Side-chain swaps in a minibinder for an iron-sulfur cluster assembly accessory protein

The target was an iron-sulfur cluster assembly accessory protein from Gammaproteobacteria.

Target sequence: MSFKITQQAARQIIQSAQEEDMQNLALRVAAKRKADGAIEYALGFDAPAGIDNISHQFEVQILIAPTSIDLLVGSVLDFAVPENETDPQFIFLNPNDPAFVPPGTD

Starting binder sequence: GEIELRPNNLYSVSINLEDGKRIRLFSELSKKGLIPGHLIAPIDDLDDPEVVEKLREEVKKEIEKKLNVKVVEASAEDGFLKFKIEKR

Predicted structure:
């Protein structure tokens, strides 16, 4: 029961890697619990380290350092158009994050 | 290289420090998506304010040089270095 990405997110990650000339790198997902209990996230392209948890989803190689793994369990990275917006955006869905608002509430 | 500040672009920057260590900067993600123009770096267990301030300033200079941008805000909170950038 690990971190997942959607097919829509994978397509945008691949497109961003091509646009940034980083198609030879993997997606790094980092998470850290803040002092107030909320989780802060970082996304980017990086090379694998020997200690990384490595997975593959929709042709995207994903790297998660051991310190981030527990904070990301059960979470999903999606790429979708938020309500009242016109452009798709990355959306991080983590039920373990006290700031999380479930999709479809409005 | 110039950076386009769009909500759907992922940023990733590796900065080499003078002591030979490397720090990686990533896109900041809120619950509403990527925050354009915001780069963050998780910093491990750096509690000394003087060490953190020196690192923040060194990374700021390297961001401006490598990406040809202006850093308009820089902070260190809750184990992250955070930078807001603007195109020149």
């Amino acid at each position: 029961m690990s971190f997942k990405i959607t097919q829509q997110a994978a397509r945008q990650i691949i497109q961003s890697a091509q646009e940034e000339d980083m198609q030879n790198l993997a997606l790094r997902v980092a998470a850290k619990r803040k002092a107030d209990g909320a989780i802060e996230y970082a996304l980017g392209f990086d090379a694998p380290a020997g200690i990384d948890n490595i997975s593959h989803q929709f042709e995207v190689q994903i790297l998660i350092a051991p310190t981030s793994i527990d904070l990301l369990v059960g979470s999903v990275l999606d790429f979708a158009v938020p309500e009242n917006e016109t452009d798709p955006q990355f959306i991080f869905l983590n039920p373990n994050d006290p700031a999380f608002v479930p999709p479809g509430t409005d | 290289g110039e950076i386009e500040l769009r909500p759907n672009n992922l940023y990733s920057v590796s900065i080499n420090l003078e002591d030979g260590k490397r720090i990686r900067l990533f896109s900041e993600l809120s619950k509403k998506g990527l925050i354009p123009g915001h780069l963050i770096a998780p910093i491990d267990d750096l509690d000394d304010p003087e060490v953190v301030e020196k690192l923040r300033e060194e990374v700021k200079k390297e961001i401006e040089k490598k990406l040809n941008v202006k850093v308009v805000e820089a902070s260190a909170e809750d184990g992250f270095l955070k930078f807001k950038i603007e195109k020149r």

All structures and binding outcomes here were computed, and none was measured.

1. Asn8→Glu and Gly33→Phe, both in binder loops, gave a predicted loss against the starting design, the first parent. Asn8 had rested against target Phe79 and made a backbone hydrogen bond to target Gln12, while Gly33 had only skimmed the surface. The variant could not be placed reliably, leaving the cause open.

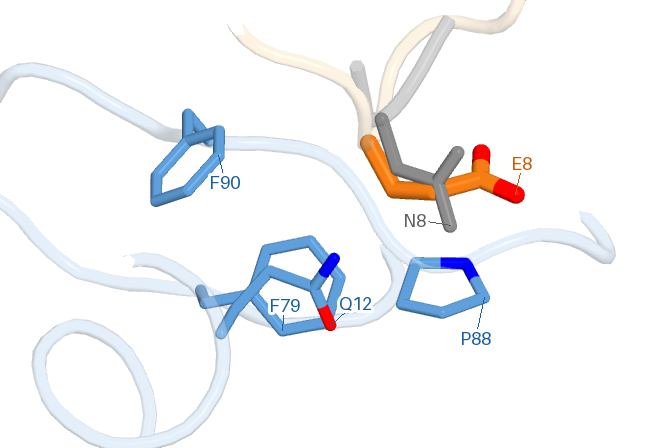
Asn8→Glu near target Gln12 and Phe79, with the old side chain gray, the new one orange and target residues blue. In every panel, a dashed line is a polar contact in that particular model; the discussion ignores those that don't recur across predictions.

2. The loop swaps Tyr11→Lys and Ile43→Trp were predicted to diminish binding. Binder Tyr11 had grazed target Leu43 and Gly44, and binder Ile43 had hydrogen-bonded through its backbone to target Lys32. With the new pose uncertain, these contacts did not explain the result.

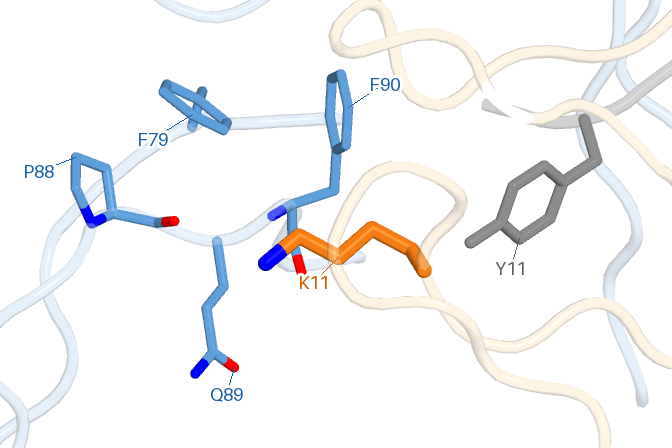
Tyr11→Lys, overlaid on the parent's pose, with target Phe79, Pro88, Gln89 and Phe90.

3. Together, Ser12→Met, Arg24→Val, Phe26→Tyr and Lys32→Gln were computed to be unfavorable. No dependable pose emerged. Still, methionine could not reproduce the serine's hydrogen bond to the target Phe45 backbone, nor valine the arginine's salt bridge with target Asp46, and either may have mattered.

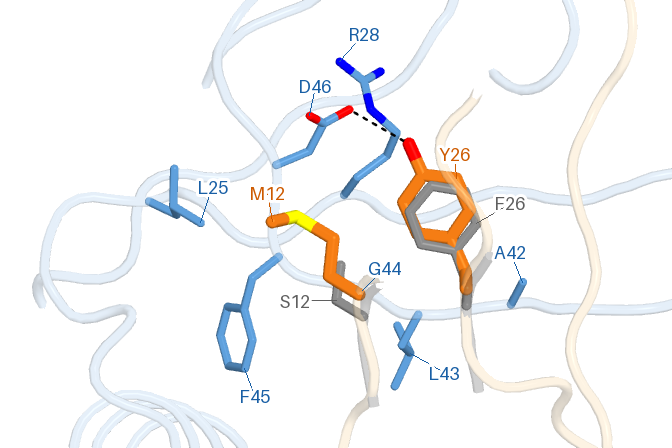
Phe26→Tyr and Ser12→Met, with target Arg28 and Ala42 through Asp46.

4. A variant with Asn9→Asp, Leu10→Phe, Ser27→Arg and Phe80→Ile was expected to be a weaker binder. Binder Leu10 had nestled among target Leu43, Phe45 and Phe90, where a ring might have been crowded, but the variant's placement was too uncertain to tell.

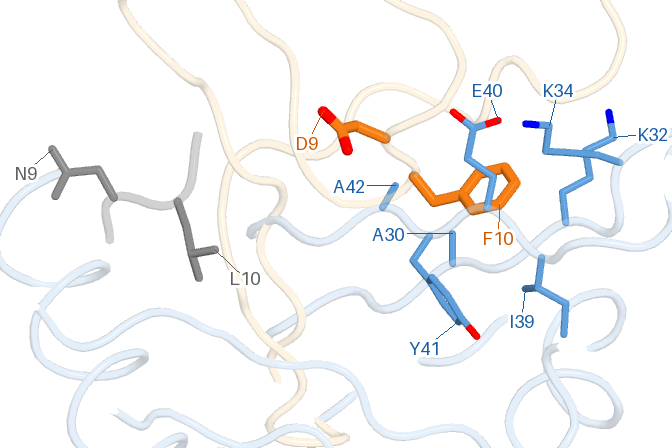
Leu10→Phe and Asn9→Asp, overlaid on the parent's pose, with target Lys32, Lys34, Glu40 and Tyr41.

5. Arg6→Lys, Glu28→Ala, Ser30→Thr and Phe80→Ile produced a large predicted gain, and this variant became the parent. Ala28, in the binder's second strand, removed a negative charge near target Glu40. Ile80, in the fifth strand, kept the ring's contacts with target Lys32 and Glu40 and also reached target Lys34. Binder positions 6 and 30 had no lasting contact before or after. No swap could be credited alone, and Phe80→Ile had also featured in trial 4's predicted loss.

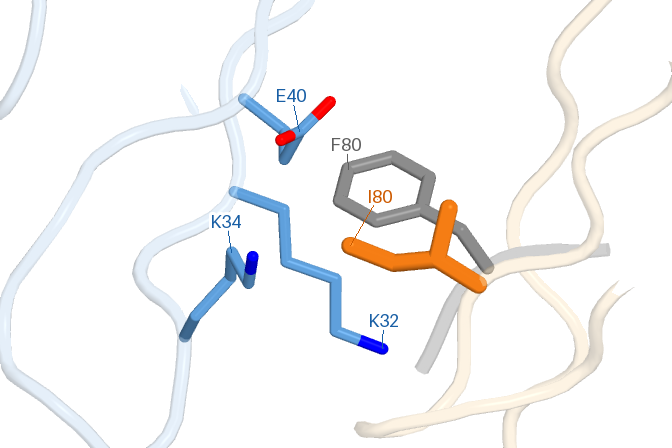
Phe80→Ile beside target Lys32, Lys34 and Glu40.

6. Leu34→Arg, in a binder loop, was predicted to diminish binding. The leucine had lain against target Leu43 and Phe90, whereas the arginine formed a salt bridge with target Glu85. The charge pair apparently did not repay the lost hydrophobic packing.

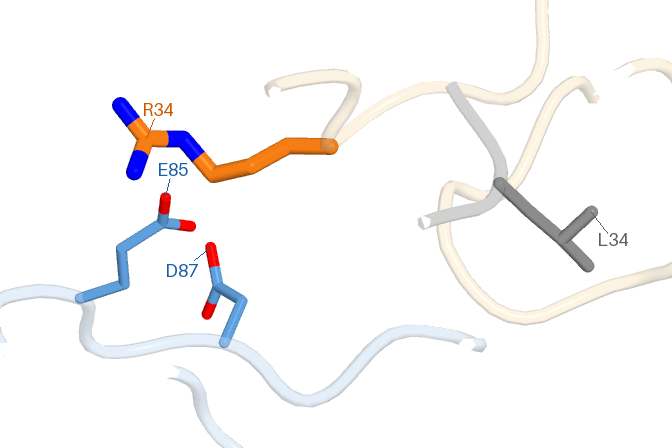
Leu34→Arg with target Glu85 and Asp87, the parent overlaid on the variant's pose.

7. Pro42→Phe, in the binder's third strand, was predicted to boost binding and was carried forward. Proline had made no consistent contact, but the ring spread across two target strands, covering Ala30 through Lys32 and Glu40 through Ala42. The small alanines there probably left room for a broad hydrophobic group. As the only swap, it accounted for the improvement.

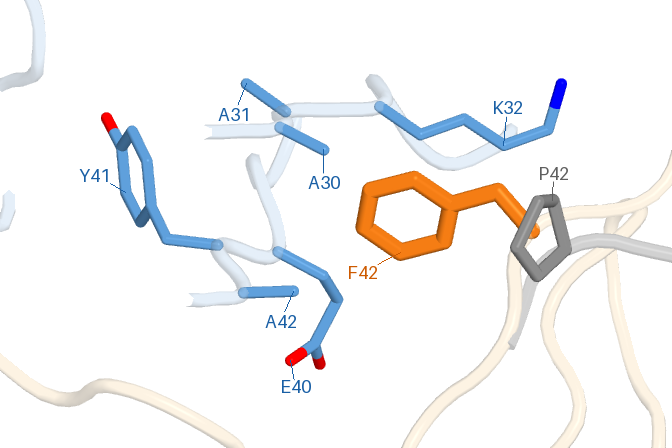
Pro42→Phe with target Ala30 through Lys32 and Glu40 through Ala42.

8. Asp78→Ser left predicted binding about the same, and the parent was retained. In this binder loop, serine preserved the contact with target Lys34 and the hydrogen bond to the target Ala35 backbone. The charge seemed dispensable, although a new salt bridge between binder Glu77 and target Lys34 may have compensated.

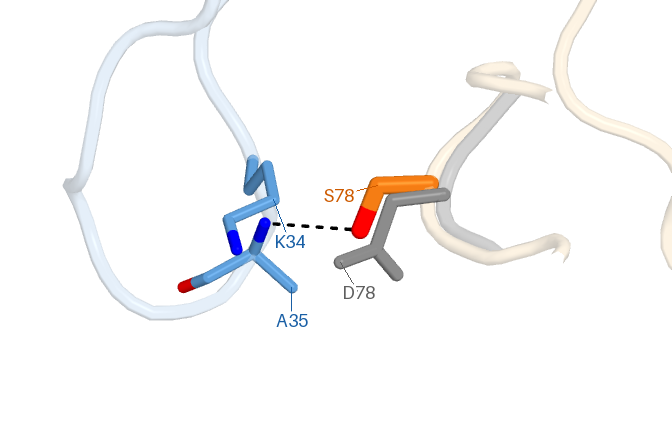
Asp78→Ser beside target Lys34 and Ala35.

9. A predicted loss followed Lys82→His in the binder's fifth strand. Lysine had formed a salt bridge with target Glu40, which histidine scarcely reached. Being shorter and mostly uncharged, histidine was probably a poor partner for that carboxylate.

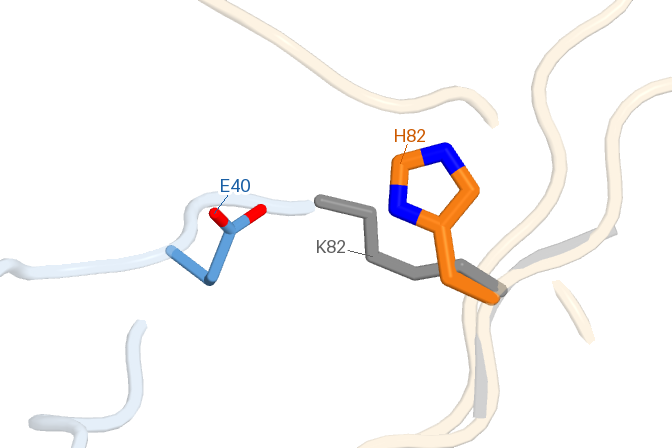
Lys82→His beside target Glu40.

10. Asp78→Leu was computed to be unfavorable. Leucine gave up the packing against target Lys34 and Ala35 and the hydrogen bond to the latter's backbone, merely brushing target Lys32. Binder Glu77 again paired with target Lys34, so the contrast with serine suggested that a small hydrogen-bonding side chain mattered here.

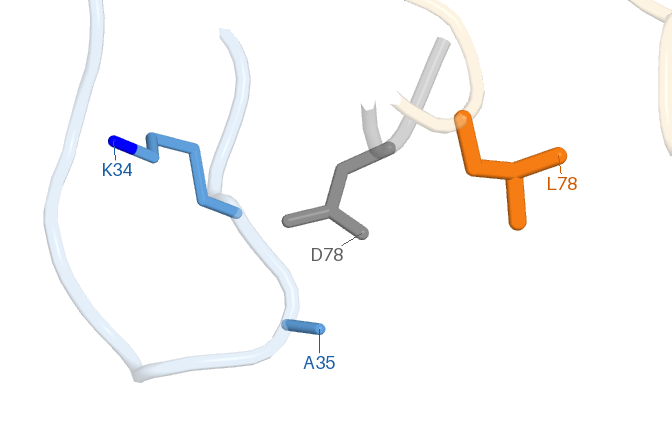
Asp78→Leu with target Lys34 and Ala35.

11. With the loop swaps Asn8→Gly and Thr30→Ser, the design was expected to be a weaker binder. Glycine kept the backbone hydrogen bond to target Gln12, but had no side chain to lie against target Phe79 and Phe90 or bond to the target Pro88 backbone. Ser30 also lost the threonine's faint contact with target Phe92 and Phe100.

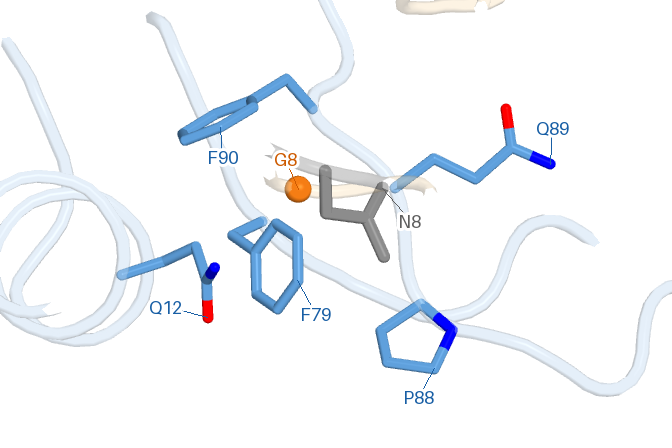
Asn8→Gly with target Gln12, Phe79, Pro88 and Phe90.

12. Pairing Asn8→Gly with Lys32→Asn brought a predicted loss. The same contacts vanished at binder position 8, while binder position 32 stayed marginal, near target Gln89. The shared glycine was the likeliest cause in both trials, though it was never tested alone.

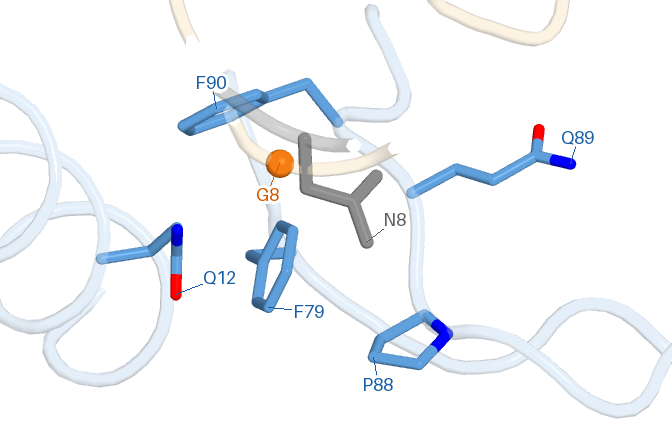
Asn8→Gly with target Gln12, Phe79 and Pro88 through Phe90.

13. Asn9→Asp, Tyr11→Leu, Phe42→Arg and Ile43→Met were predicted to diminish binding sharply. Binder Arg42 abandoned the ring's broad footprint, forming a salt bridge with target Asp46 but approaching the positive target Arg28. Binder Asp9 traded hydrogen bonds to target Glu19 and Glu20 for a like charge beside Glu19. Lost packing and repulsion plausibly both contributed.

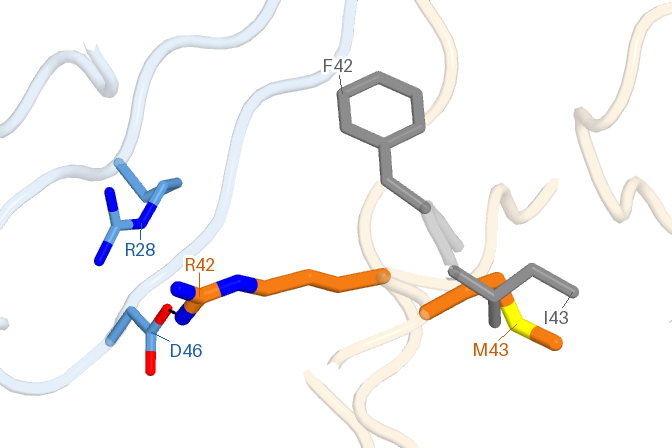
Phe42→Arg and Ile43→Met with target Arg28 and Asp46, the parent overlaid on the variant's pose.

14. Ser12→Thr was computed to be roughly neutral and was not kept. Threonine still touched target Met22 and hydrogen-bonded to the target Phe45 backbone, though it no longer packed against Phe45. Retaining the hydroxyl appeared sufficient in this binder loop.

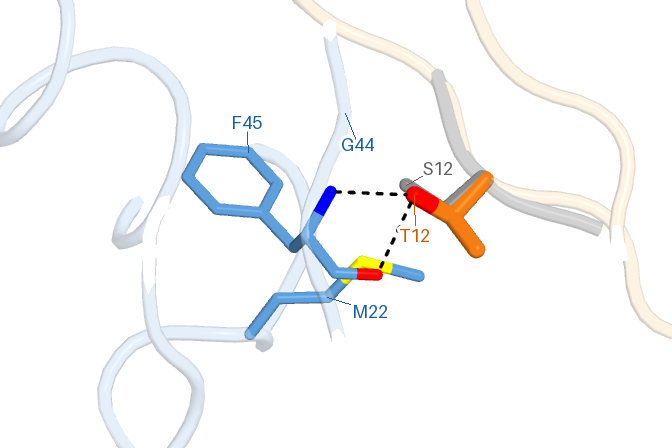
Ser12→Thr beside target Met22, Gly44 and Phe45.

15. A large predicted loss came with Leu10→Asp, Tyr11→Arg, Phe26→Gln and Asp78→Leu. Binder Leu10 had sat against target Ile13, Leu43 and Phe45, a greasy patch ill suited to a carboxylate, and neither Asp10 nor Arg11 held any contact. Binder Gln26 touched target Phe45 and Asp46, without the ring's reach over target Arg28 and Ala42 through Gly44. The whole binder also sat differently, making individual effects hard to separate.

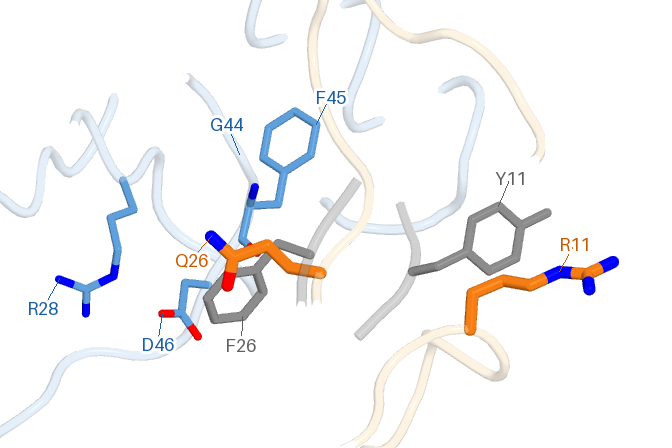
Phe26→Gln and Tyr11→Arg with target Arg28 and Gly44 through Asp46, the parent overlaid on the variant's pose.

16. Ala28→Glu with Lys31→Asn was computed to be favorable, giving a new parent. The contacts did not explain why. Binder Asn31 leaned on target Phe100 as lysine had, binder Glu28 restored the like charge near target Glu40, and hydrogen bonds to target Gln12 and Ser16 disappeared. This cast doubt on charge relief as the explanation for trial 5.

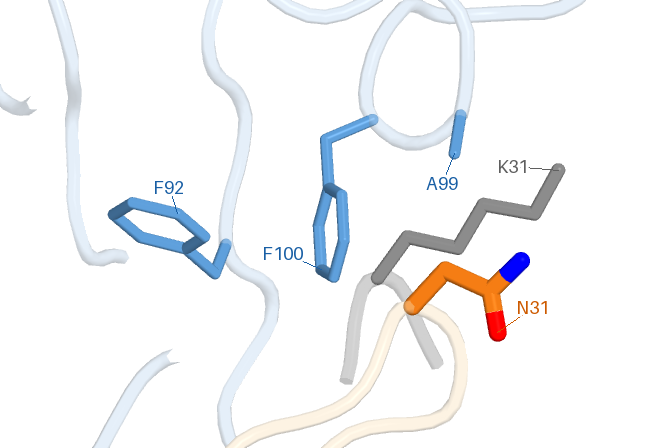
Lys31→Asn with target Phe92, Ala99 and Phe100.

17. Ser27→Arg and Asn31→Ser yielded what was expected to be a weaker binder. Arg27 maintained the second strand's backbone pairing with target Leu43, and Ser31 still met target Phe100. The cost may have been indirect, since binder Asn8 lost its packing against target Phe90, as did binder Phe42 against target Ala42.

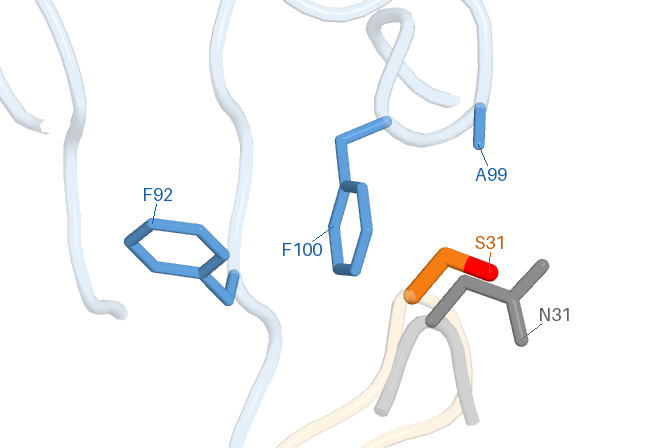
Asn31→Ser with target Phe92, Ala99 and Phe100.

18. Tyr11→Arg, Ser12→Asp, Asn31→Asp and Lys82→Arg were computed to be strongly unfavorable. Binder Arg11 gained a salt bridge with target Glu20, but binder Asp12 lost touch with target Met22. Binder Arg82 kept the bridge to target Glu40 while lying near the like-charged target Lys34. Packing by binder Phe26 and Leu34 also thinned, so several costs may have accumulated.

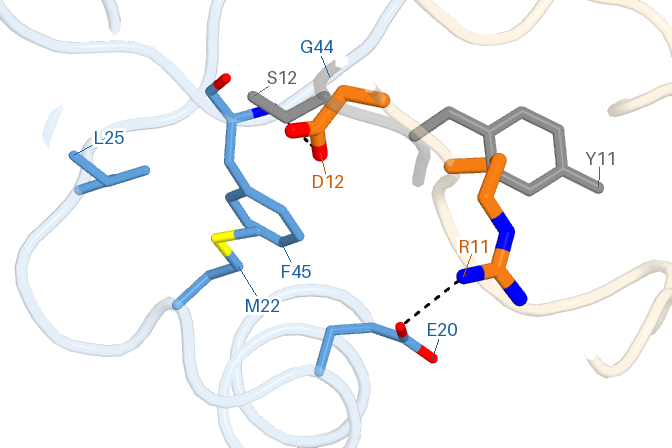
Ser12→Asp and Tyr11→Arg with target Glu20, Met22 and Phe45.

19. Ser12→Ala, Arg24→Leu, Glu28→Ala and Phe42→Met were predicted to diminish binding greatly. Binder Ala12 lost the hydrogen bond to the target Phe45 backbone, and binder Leu24 the salt bridge with target Asp46. Binder Met42 covered most of the ring's site but missed target Ala42. The missing polar links were plausible causes, though neither was isolated.

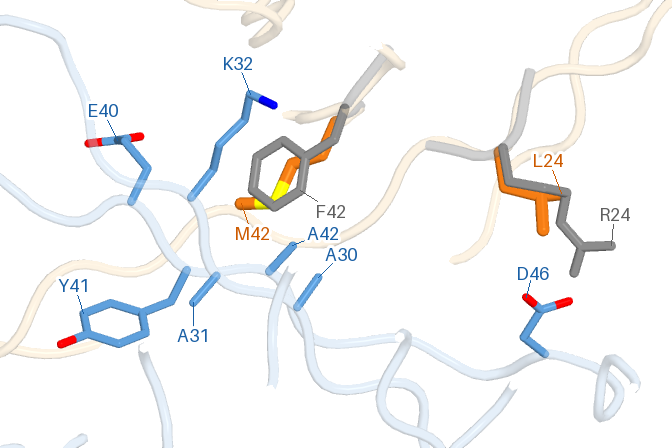
Phe42→Met and Arg24→Leu with target Ala30 through Lys32, Glu40 through Ala42, and Asp46.

The best design overall came from trial 16 and was expected to be a far stronger binder than the start, with a confidently modelled interface. It carried Arg6→Lys, Ser30→Thr, Lys31→Asn, Pro42→Phe and Phe80→Ile, with position 28 back at glutamate.

Final binder sequence: GEIELKPNNLYSVSINLEDGKRIRLFSELTNKGLIPGHLIAFIDDLDDPEVVEKLREEVKKEIEKKLNVKVVEASAEDGILKFKIEKR

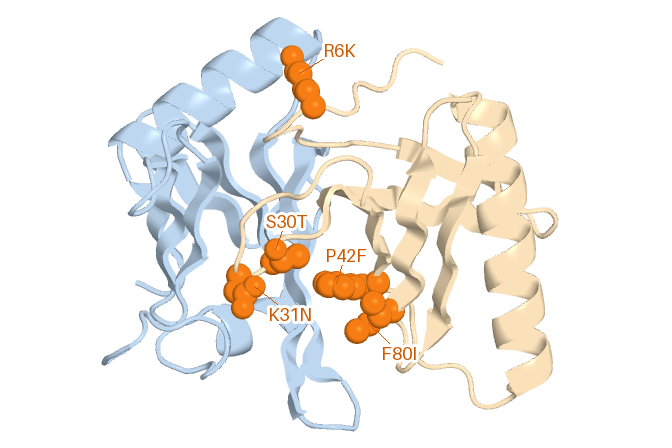
The final complex, with the target pale blue, the binder pale orange and side chains that differ from the start as orange spheres.

The predictions favored a binder that paired its backbone at positions 27 and 29 with target Leu43 and Tyr41 and surrounded that pairing with hydrophobic side chains. Single swaps supported an aromatic ring at binder position 42, over target Ala30 and Ala42, and leucine at 34, against target Leu43 and Phe90. Binder Leu10, Phe26 and Ile80 extended the packing, and binder Asn8 and Asn31 met target phenylalanines, although these positions were varied only in combinations.

Among polar contacts, the models preferred binder Lys82 opposite target Glu40, and small hydrogen-bonding groups facing the target backbone: serine or threonine at 12, aspartate or serine at 78. Binder Arg24 opposite target Asp46 had less direct support. The predictions disfavored arginine at binder position 34, leucine at 78 and histidine at 82 and, less certainly, glycine at 8 or a charge at 10 or 42. New salt bridges did not rescue predicted binding in variants that gave up hydrophobic packing.